Student: The target is the HPt domain-containing protein from Fibrisoma.
Target sequence: MTPQNQDTQQLMTVTLQGLQGDVTTLAPQANDLIEQWNKVLGEGYDTRDDVADELYQLKRVLAEGRIAQIASSLHTLCKLTRRAADTADEDTAAQLRQLADTLDDASARIAQSR
Starting binder, our first template: SSKELKELKKEFEEIVEEYEKDPKSEENQEKFKKIFKRMVRVIAKHIKNPRLRRRLERLIEDANGDLEEVAKFEAPKLLDLIDQVIEEEEQ

The two are predicted to dock like this:
């Protein structure tokens, strides 16, 4: 595994751990994490413009505290991540599908809290 | 006009709320389907920003799930989108 792949996997793990916390207090930390995710999810995929746009929307709705919209944005990111996984190599696809599953779980948890 | 969009948004919110109270009602399901399509059609006529048009296109692609999923995830996005269109028209 290259150093860049190890860094990408570590960033995904840290980001997933951050999403497990109280979403209403995440806005200051989320800016940096979302930008890192945009670098990882946006690079080299057909969905990169859609991912970048969705991350900016997520950043906005996080700052506004709009719970239903946060859940909806995470749900969209899940779908885009699975689409990216369909075109990735085997190892990257497995990581992206794990991320997508975590986004789906976070989306469902947040939708219930609204 | 932004007044028309605001009135449509309110009607959409009411119909989604009625659907969520009794999602098995065929009347509520049909009302939700109709207002969702009307929202999409009206928003599409008002969008001038290509970024917002792309967001609408993605939303339409994602709204292929069952009605419960659409109400939970796509309806909030559609409400957010109409707000963005209203904001742009008022600038």
């Amino acid at each position: 595994m290259t150093p860049q792949n190890q860094d990408t996997q570590q960033l995904m793990t840290v980001t997933l751990q951050g999403l497990q916390g109280d979403v209403t207090t995440l806005a200051p930390q989320a800016n940096d994490l979302i930008e890192q995710w945009n670098k990882v999810l946006g690079e080299g995929y057909d969905t990169r413009d859609d991912v970048a746009d969705e991350l900016y929307q997520l950043k906005r709705v996080l700052a506004e505290g709009r719970i239903a919209q946060i859940a909806s944005s995470l749900h969209t990111l899940c779908k885009l991540t699975r689409r990216a996984a369909d075109t990735a190599d085997e190892d990257t696809a497995a990581q992206l599908r794990q991320l997508a599953d975590t986004l789906d779980d976070a989306s469902a948890r947040i939708a219930q809290s609204r | 006009s932004s007044k028309e969009l605001k009135e449509l948004k309110k009607e959409f919110e009411e119909i989604v709320e009625e659907y969520e109270k009794d999602p098995k009602s065929e009347e509520n399901q049909e009302k939700f389907k109709k207002i969702f399509k009307r929202m999409v059609r009206v928003i599409a006529k008002h969008i001038k920003n290509p970024r917002l048009r792309r967001r609408l296109e993605r939303l339409i692609e994602d709204a292929n799930g069952d009605l419960e999923e659409v109400a939970k995830f796509e309806a909030p996005k559609l409400l957010d989108l109409i707000d963005q269109v209203i904001e742009e028209e008022e600038q």
The structures and the binding effects we discuss are all computed; they may be plausible, but none has been measured. Round one is F73->Y, on helix 4 of the binder. Is it a gain-of-affinity substitution?

Tutor: No, predicted affinity is about unchanged, so the template stays as it was. Binder F73 packs on target A71 and H75, and its backbone hydrogen-bonds to target S72. Y73 keeps all of that and also packs on target S107. Both side chains are aromatic, which probably explains why the swap is tolerated; the extra contact brings no clear predicted gain.

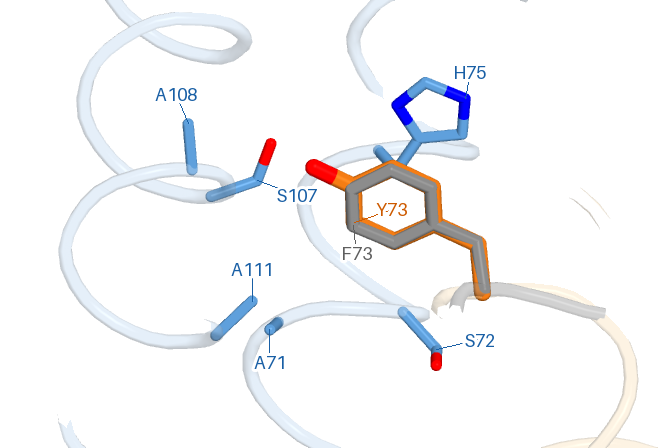
Binder F73->Y in close-up, with the old side chain gray, the new one orange and target residues A71, S72, H75, S107, A108 and A111 blue. Each close-up shows one of several predicted models, with close polar atoms joined by dashes; the discussion ignores those that don't recur across predictions.

Student: Same position, different mutation: F73->L. Would you expect it to destabilise the binder–target complex?

Tutor: Yes, the complex is likely destabilised, and by a large margin, so F73 stays in the template. The phenylalanine rests against target A71 and H75. With leucine, the model no longer settles on a placement for the binder, so there are no new contacts to compare. Leucine is greasy but has no aromatic ring, and my inference is that the ring is what this spot needs.

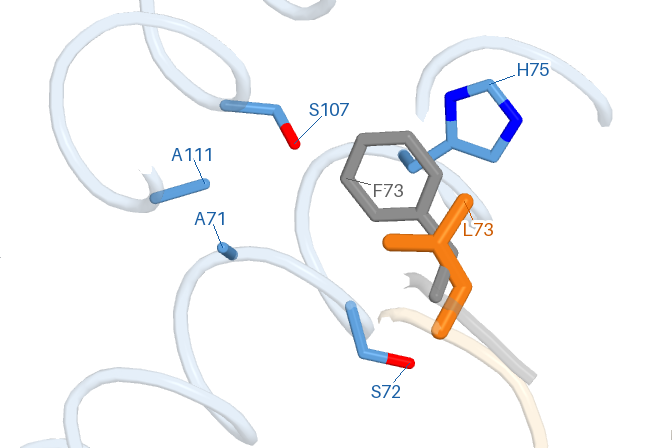
Binder F73->L, shown with target residues A71, S72, H75, S107 and A111.

Student: Now helix 3, with R58->S. Is this mutation expected to be affinity-enhancing or affinity-reducing?

Tutor: Expected to be reducing, and plainly so; the template keeps R58. That arginine forms salt bridges with three acidic target residues, D50, D53 and E54, and packs on D50. S58 has no steady contact with the target. Elsewhere, binder E69 loses its salt bridge with target K79, while D62 trades a backbone hydrogen bond to K79 for a salt bridge and P76 gains packing on Q69. The likely reason for the drop is the lost positive charge facing an acidic patch.

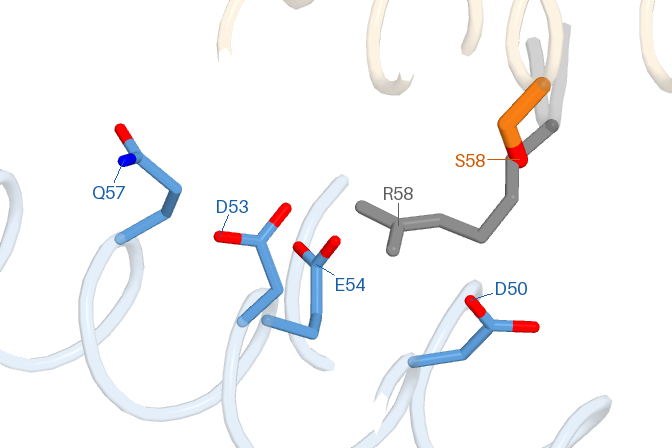
Binder R58->S, shown with target residues D50, D53, E54 and Q57.

Student: The next round combines four mutations: L52->V/K72->R/E74->D/K77->N. Is the set a gain of affinity?

Tutor: No, it is predicted to reduce affinity greatly, and none of the four is kept. In the template, K77 bridges to target E54 and packs on S72 and T76, E74 bridges to K79, and K72 packs on A111. L52 has no steady target contact. The variant gets no reliable placement on the target, so its contacts can't be read. K77->N does remove a positive charge that faced E54, which may contribute, but the round cannot assign blame to any one mutation.

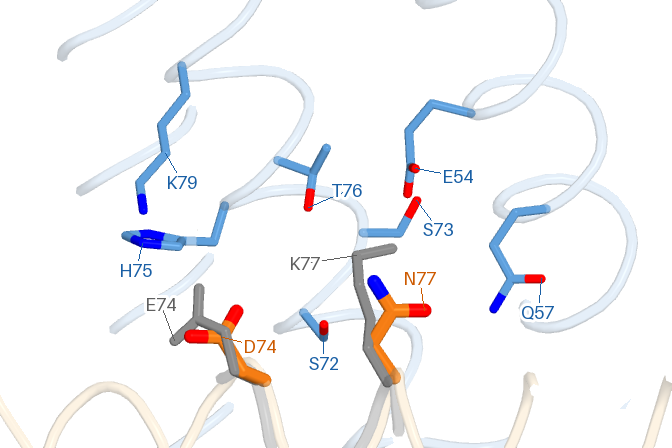
Binder K77->N and E74->D, shown with target residues E54, Q57, S72, S73, H75, T76 and K79.

Student: Another foursome, all on helix 4: E69->D/K72->E/P76->R/D80->N. Would you expect it to destabilise the complex?

Tutor: Yes, the complex is likely destabilised, again severely, and the template is unchanged. Before the change, E69 hydrogen-bonds to and packs on target H75 and bridges to K79. K72 packs on A111, P76 packs on A68, and D80 bridges to R60 and R66 while packing on Q69. Afterwards the predicted binding position is too uncertain to interpret. Charge changes at three of these positions, which could well matter, but nothing here separates their effects.

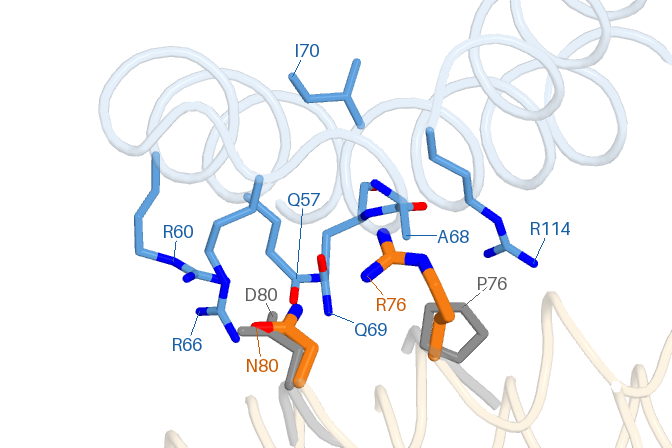
Binder P76->R and D80->N, with the variant laid onto the earlier design's pose, beside target residues Q57, R60, R66, A68, Q69, I70 and R114.

Student: Take position 80 alone, then: D80->L. Enhancing or reducing?

Tutor: Expected to be enhancing, by a plain margin, so L80 enters the template. D80 had salt bridges with target R60 and R66 and packed on Q69. L80 gives up both bridges and packs on V61 and Q69 instead. Binder E87 now bridges to R60, D62 forms a salt bridge with K79, and P76 also packs on Q69, although E69 loses its firm contacts with H75 and K79. A nonpolar side chain suits V61, which probably helps more than the lost charge pairs hurt.

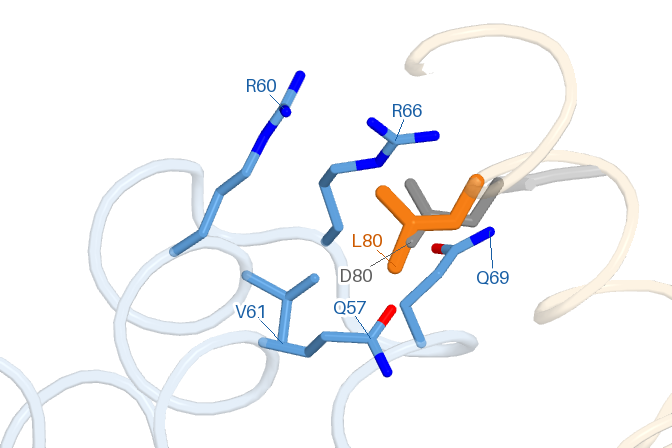
Binder D80->L, shown with target residues Q57, R60, V61, R66 and Q69.

Student: With L80 in place, is P76->S a gain-of-affinity substitution?

Tutor: No, it is predicted to reduce affinity, so P76 remains. The proline packs on target A68 and Q69, and its backbone hydrogen-bonds to Q69. S76 keeps the backbone bond and the packing on A68 but loses the packing on Q69. Binder E69 regains its hydrogen bond to H75 and salt bridge with K79, yet the design still ranks lower. Serine is smaller and more polar, so it probably covers this surface less well.

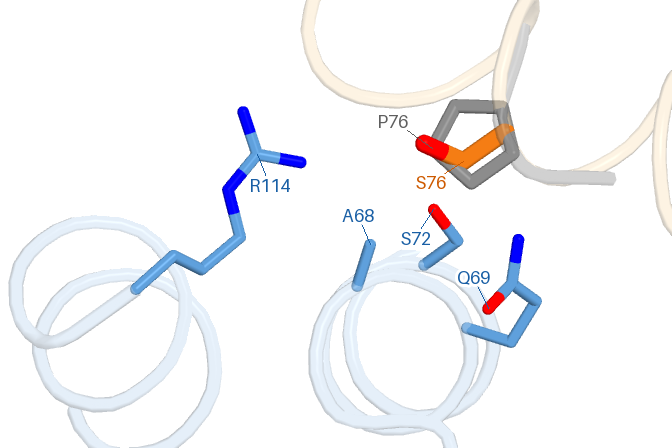
Binder P76->S, shown with target residues A68, Q69, S72 and R114.

Student: One position before L80 is L79. Would L79->F destabilise the complex?

Tutor: No, predicted stability likely stays about the same, and the template keeps L79. The leucine only grazes target R66 and Q69, and so does the phenylalanine. A side chain this marginal to the interface probably has little to gain from a larger ring.

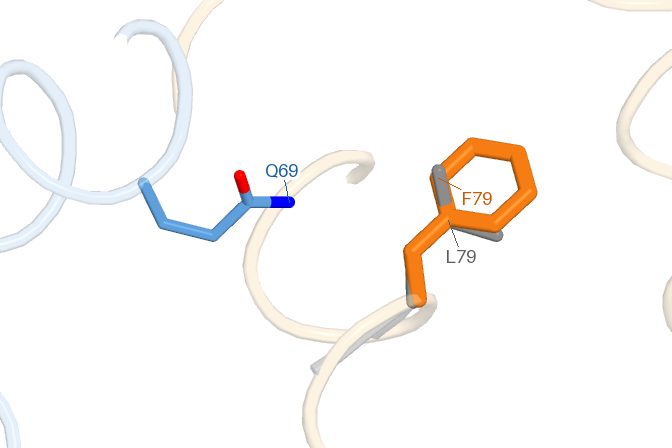
Binder L79->F, shown with target residue Q69.

Student: The following round spans two helices: R55->G/F73->M/P76->A/D83->I. Is it expected to enhance or reduce affinity?

Tutor: Expected to be strongly reducing; all four are dropped. R55 packs on target D53 and Q57 and bridges to D53. F73 packs on A71, H75 and A111, P76 covers A68 and Q69, and D83 bridges to R66. The combined variant has no dependable modelled placement. Methionine, like leucine before it, lacks an aromatic ring, so F73->M is a reasonable suspect, but the other three changes also touch contact positions and the result can't be divided among them.

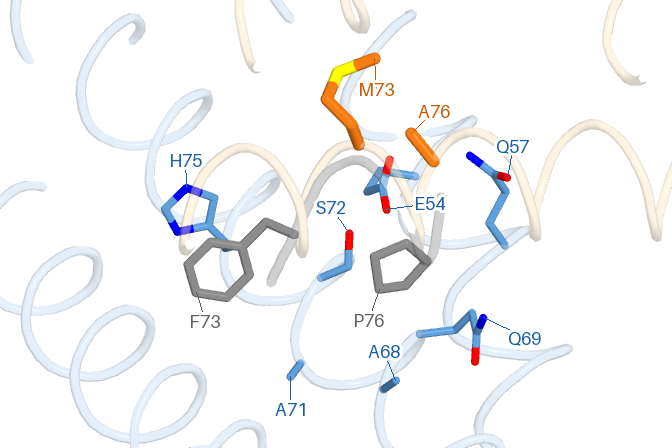
Binder F73->M and P76->A, with the variant laid onto the earlier design's pose, beside target residues E54, Q57, A68, Q69, A71, S72 and H75.

Student: What about D62->T/E69->N/K77->Y/L80->F? Is that a gain of affinity?

Tutor: No, predicted affinity falls sharply, and the template holds. D62 bridges to target K79, and E69 sits lightly against H75. K77 bridges to E54, hydrogen-bonds to T76 and packs on S72 and T76, while L80 packs on V61 and Q69. The model finds no trustworthy arrangement for the new set. Three charged side chains become neutral, and losing the pairings with K79 and E54 may be part of the cause. Whether L80->F alone would be harmful remains open.

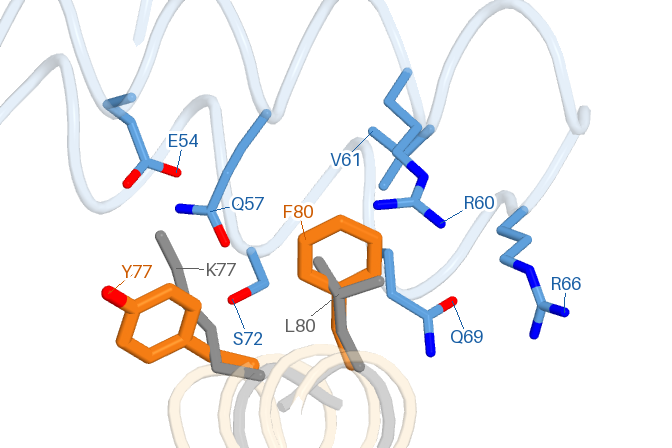
Binder L80->F and K77->Y, shown with target residues E54, Q57, R60, V61, R66, Q69 and S72.

Student: Back to a single mutation, F73->S. Would you expect it to destabilise the complex?

Tutor: Yes, the complex is likely destabilised, and heavily, so F73 stays. This time the contacts can be read. S73 keeps the backbone hydrogen bond to target S72 but loses all packing on A71, H75 and A111. E69 gains a hydrogen bond to and packing on H75, and L80 gains packing on Q57; in exchange, D62 loses its bridge to K79 and K72 its packing on A111. The inference is that the backbone bond can't make up for a missing aromatic side chain.

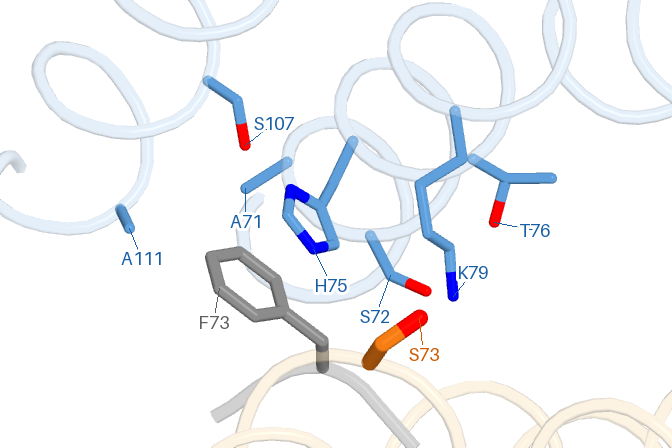
Binder F73->S, shown with target residues A71, S72, H75, T76, K79, S107 and A111.

Student: Next, R51->A/R54->F/R55->K/L80->Y. Enhancing or reducing?

Tutor: Expected to be strongly reducing, with nothing carried forward. Y80 actually packs on more of the target than L80 did: Q57, V61, R66 and Q69. On helix 3, though, R54 loses its salt bridge with D50, and K55 only brushes Q57 where R55 had packed on D53 and Q57 and bridged to D53. A51 gives up a light touch on D53 and Y56. Weaker charge pairing with the acidic patch is the likely problem, though the mutations came as a set.

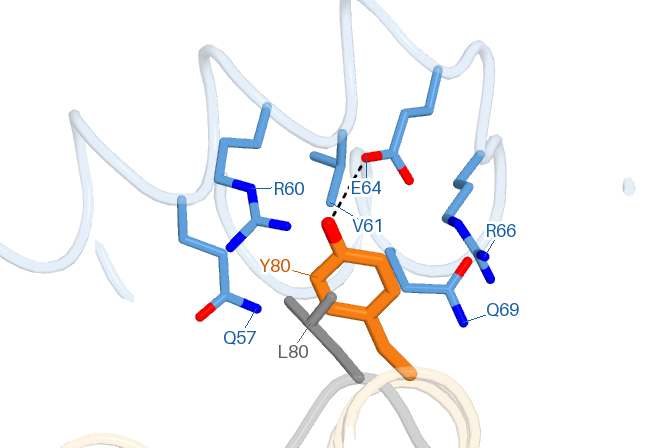
Binder L80->Y, shown with target residues Q57, R60, V61, E64, R66 and Q69.

Student: Then R41->E/R55->I/F73->Y/L79->E. Is this combination a gain of affinity?

Tutor: Yes, predicted affinity improves plainly, and all four mutations join the template. I55 loses the salt bridge with target D53 but still packs on D53 and Q57. R54 now bridges to D53, R51 packs on Y56, and K77 hydrogen-bonds to S72, while R58 drops its bridge to D53. Y73 keeps the packing on A71 and H75 and the backbone bond to S72, without A111. E41 touches nothing steadily, and E79 only grazes R66 and Q69. R54 taking over D53 may be why losing R55's charge is affordable, but no single mutation earns the credit.

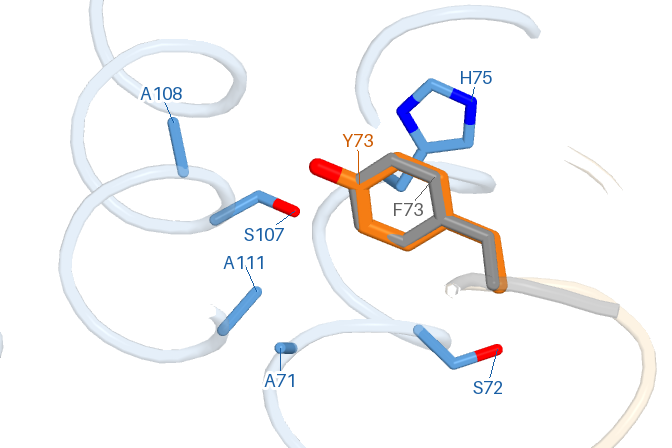
Binder F73->Y, shown with target residues A71, S72, H75, S107, A108 and A111.

Student: On this new template, would G65->D, in a loop, destabilise the complex?

Tutor: No, predicted stability is about the same, and G65 stays. Neither the glycine nor the aspartate has a steady contact with the target. K77 no longer packs on target S72, without a clear cost in the ranking. The lack of contact at position 65 probably explains the small effect.

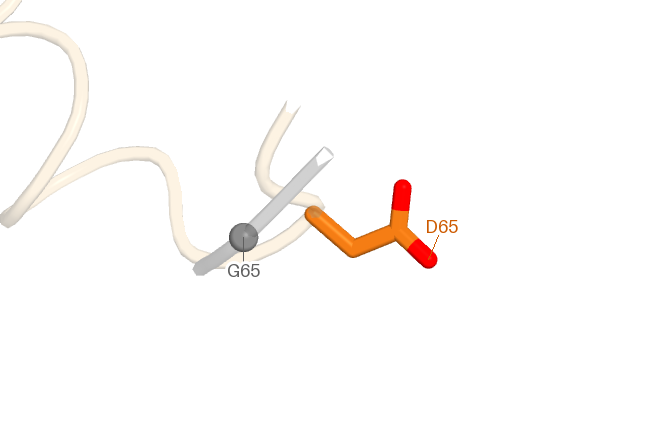
Binder G65->D, with no target residue close enough to be drawn.

Student: Four more: R51->V/I55->V/D62->E/L81->V. Expected to be enhancing or reducing?

Tutor: Expected to be reducing, so the template is kept. V51 still packs on target Y56 but loses the salt bridge with D53. V55 packs on Q57 and no longer on D53. E62 merely skims T76 and K79, where D62 had a salt bridge with K79, and V81 loses a faint contact with Q57. K77 also loses its hydrogen bond to S72. E74 does gain a bridge to K79, and L80 gains packing on Q69. The lost charge pairs with D53 and K79 plausibly weaken the grip, but the four mutations' shares can't be separated.

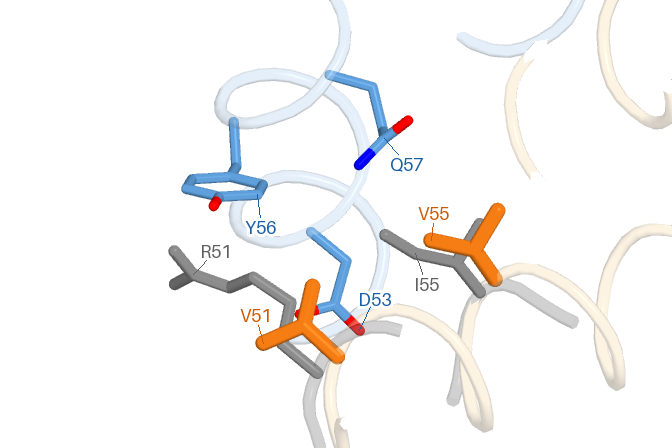
Binder R51->V and I55->V, shown with target residues D53, Y56 and Q57.

Student: Is D83->E a gain-of-affinity substitution?

Tutor: No, predicted affinity is about unchanged, and D83 stays in the template. Aspartate and glutamate both form a salt bridge with target R66. L80 picks up packing on R60, with no clear benefit. The shared negative charge is probably what makes the two interchangeable here.

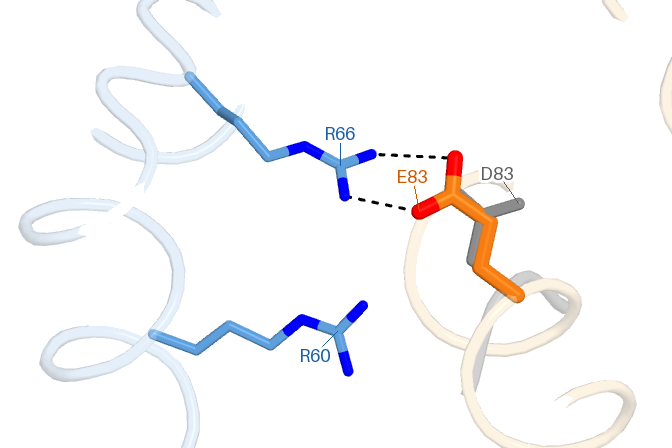
Binder D83->E, shown with target residues R60 and R66.

Student: And E27->K/I55->R/Y73->F/L80->D? Would that destabilise the complex?

Tutor: Yes, the complex is likely destabilised, by a large margin, and the template is unchanged. D80 regains salt bridges with target R60 and R66 but loses L80's packing on Q57, V61 and R66. R55 regains its bridge to D53, and F73 keeps Y73's contacts. K27 has no steady contact, as E27 had none. R51 loses its packing on Y56, and K77 its hydrogen bond to S72. Losing the nonpolar side chain at 80 fits the earlier D80->L gain, but the contacts don't account for so large a drop, and four mutations share it.

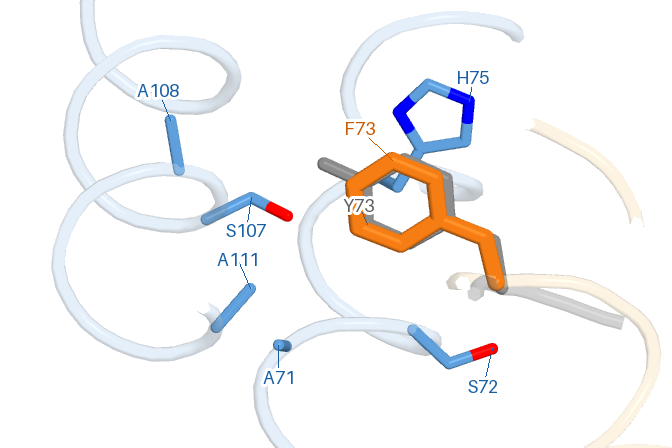
Binder Y73->F, shown with target residues A71, S72, H75, S107, A108 and A111.

Student: So which design stands as the best, and how does it differ from the start?

Tutor: It is the template from the R41->E/R55->I/F73->Y/L79->E round, which also carries D80->L. It is predicted to be far better than the starting design.
Final binder: SSKELKELKKEFEEIVEEYEKDPKSEENQEKFKKIFKRMVEVIAKHIKNPRLRRILERLIEDANGDLEEVAKYEAPKLELLIDQVIEEEEQ

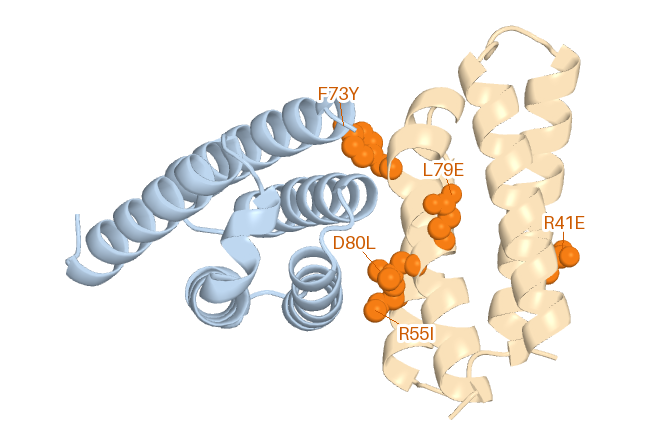
The whole final complex, with the target pale blue, the binder pale orange and the side chains that differ from the start as orange spheres.

Student: What does this target want from a binder?

Tutor: The predictions favor an aromatic side chain at binder position 73, against target A71 and H75. Phenylalanine and tyrosine rank alike when swapped alone, while leucine and serine each cost a great deal. At 80 they favor leucine over aspartate, near V61 and Q69; the larger aromatics appeared only in losing combinations, so they remain unproven. At 76, proline is favored over serine.

Helix 3 should present positive charge to the target's acidic D50, D53 and E54. R58 has the clearest support, since it was tested alone; R51 and R54 look useful, but were changed only in groups. Position 55 can be isoleucine in the best design, though that too came with other mutations. Negative side chains suit the target's basic residues: D83 or E83 for R66, and probably D62 for K79. K77, facing E54, looks worth keeping, with the same caution.

What to avoid is a non-aromatic residue at 73 and the loss of R58's charge. Changing several contact residues at once is risky too: most such sets are predicted to lose, though one gave the best design. Positions 65 and 79 sit at or beyond the edge of the interface, and the single mutations tried there make little predicted difference.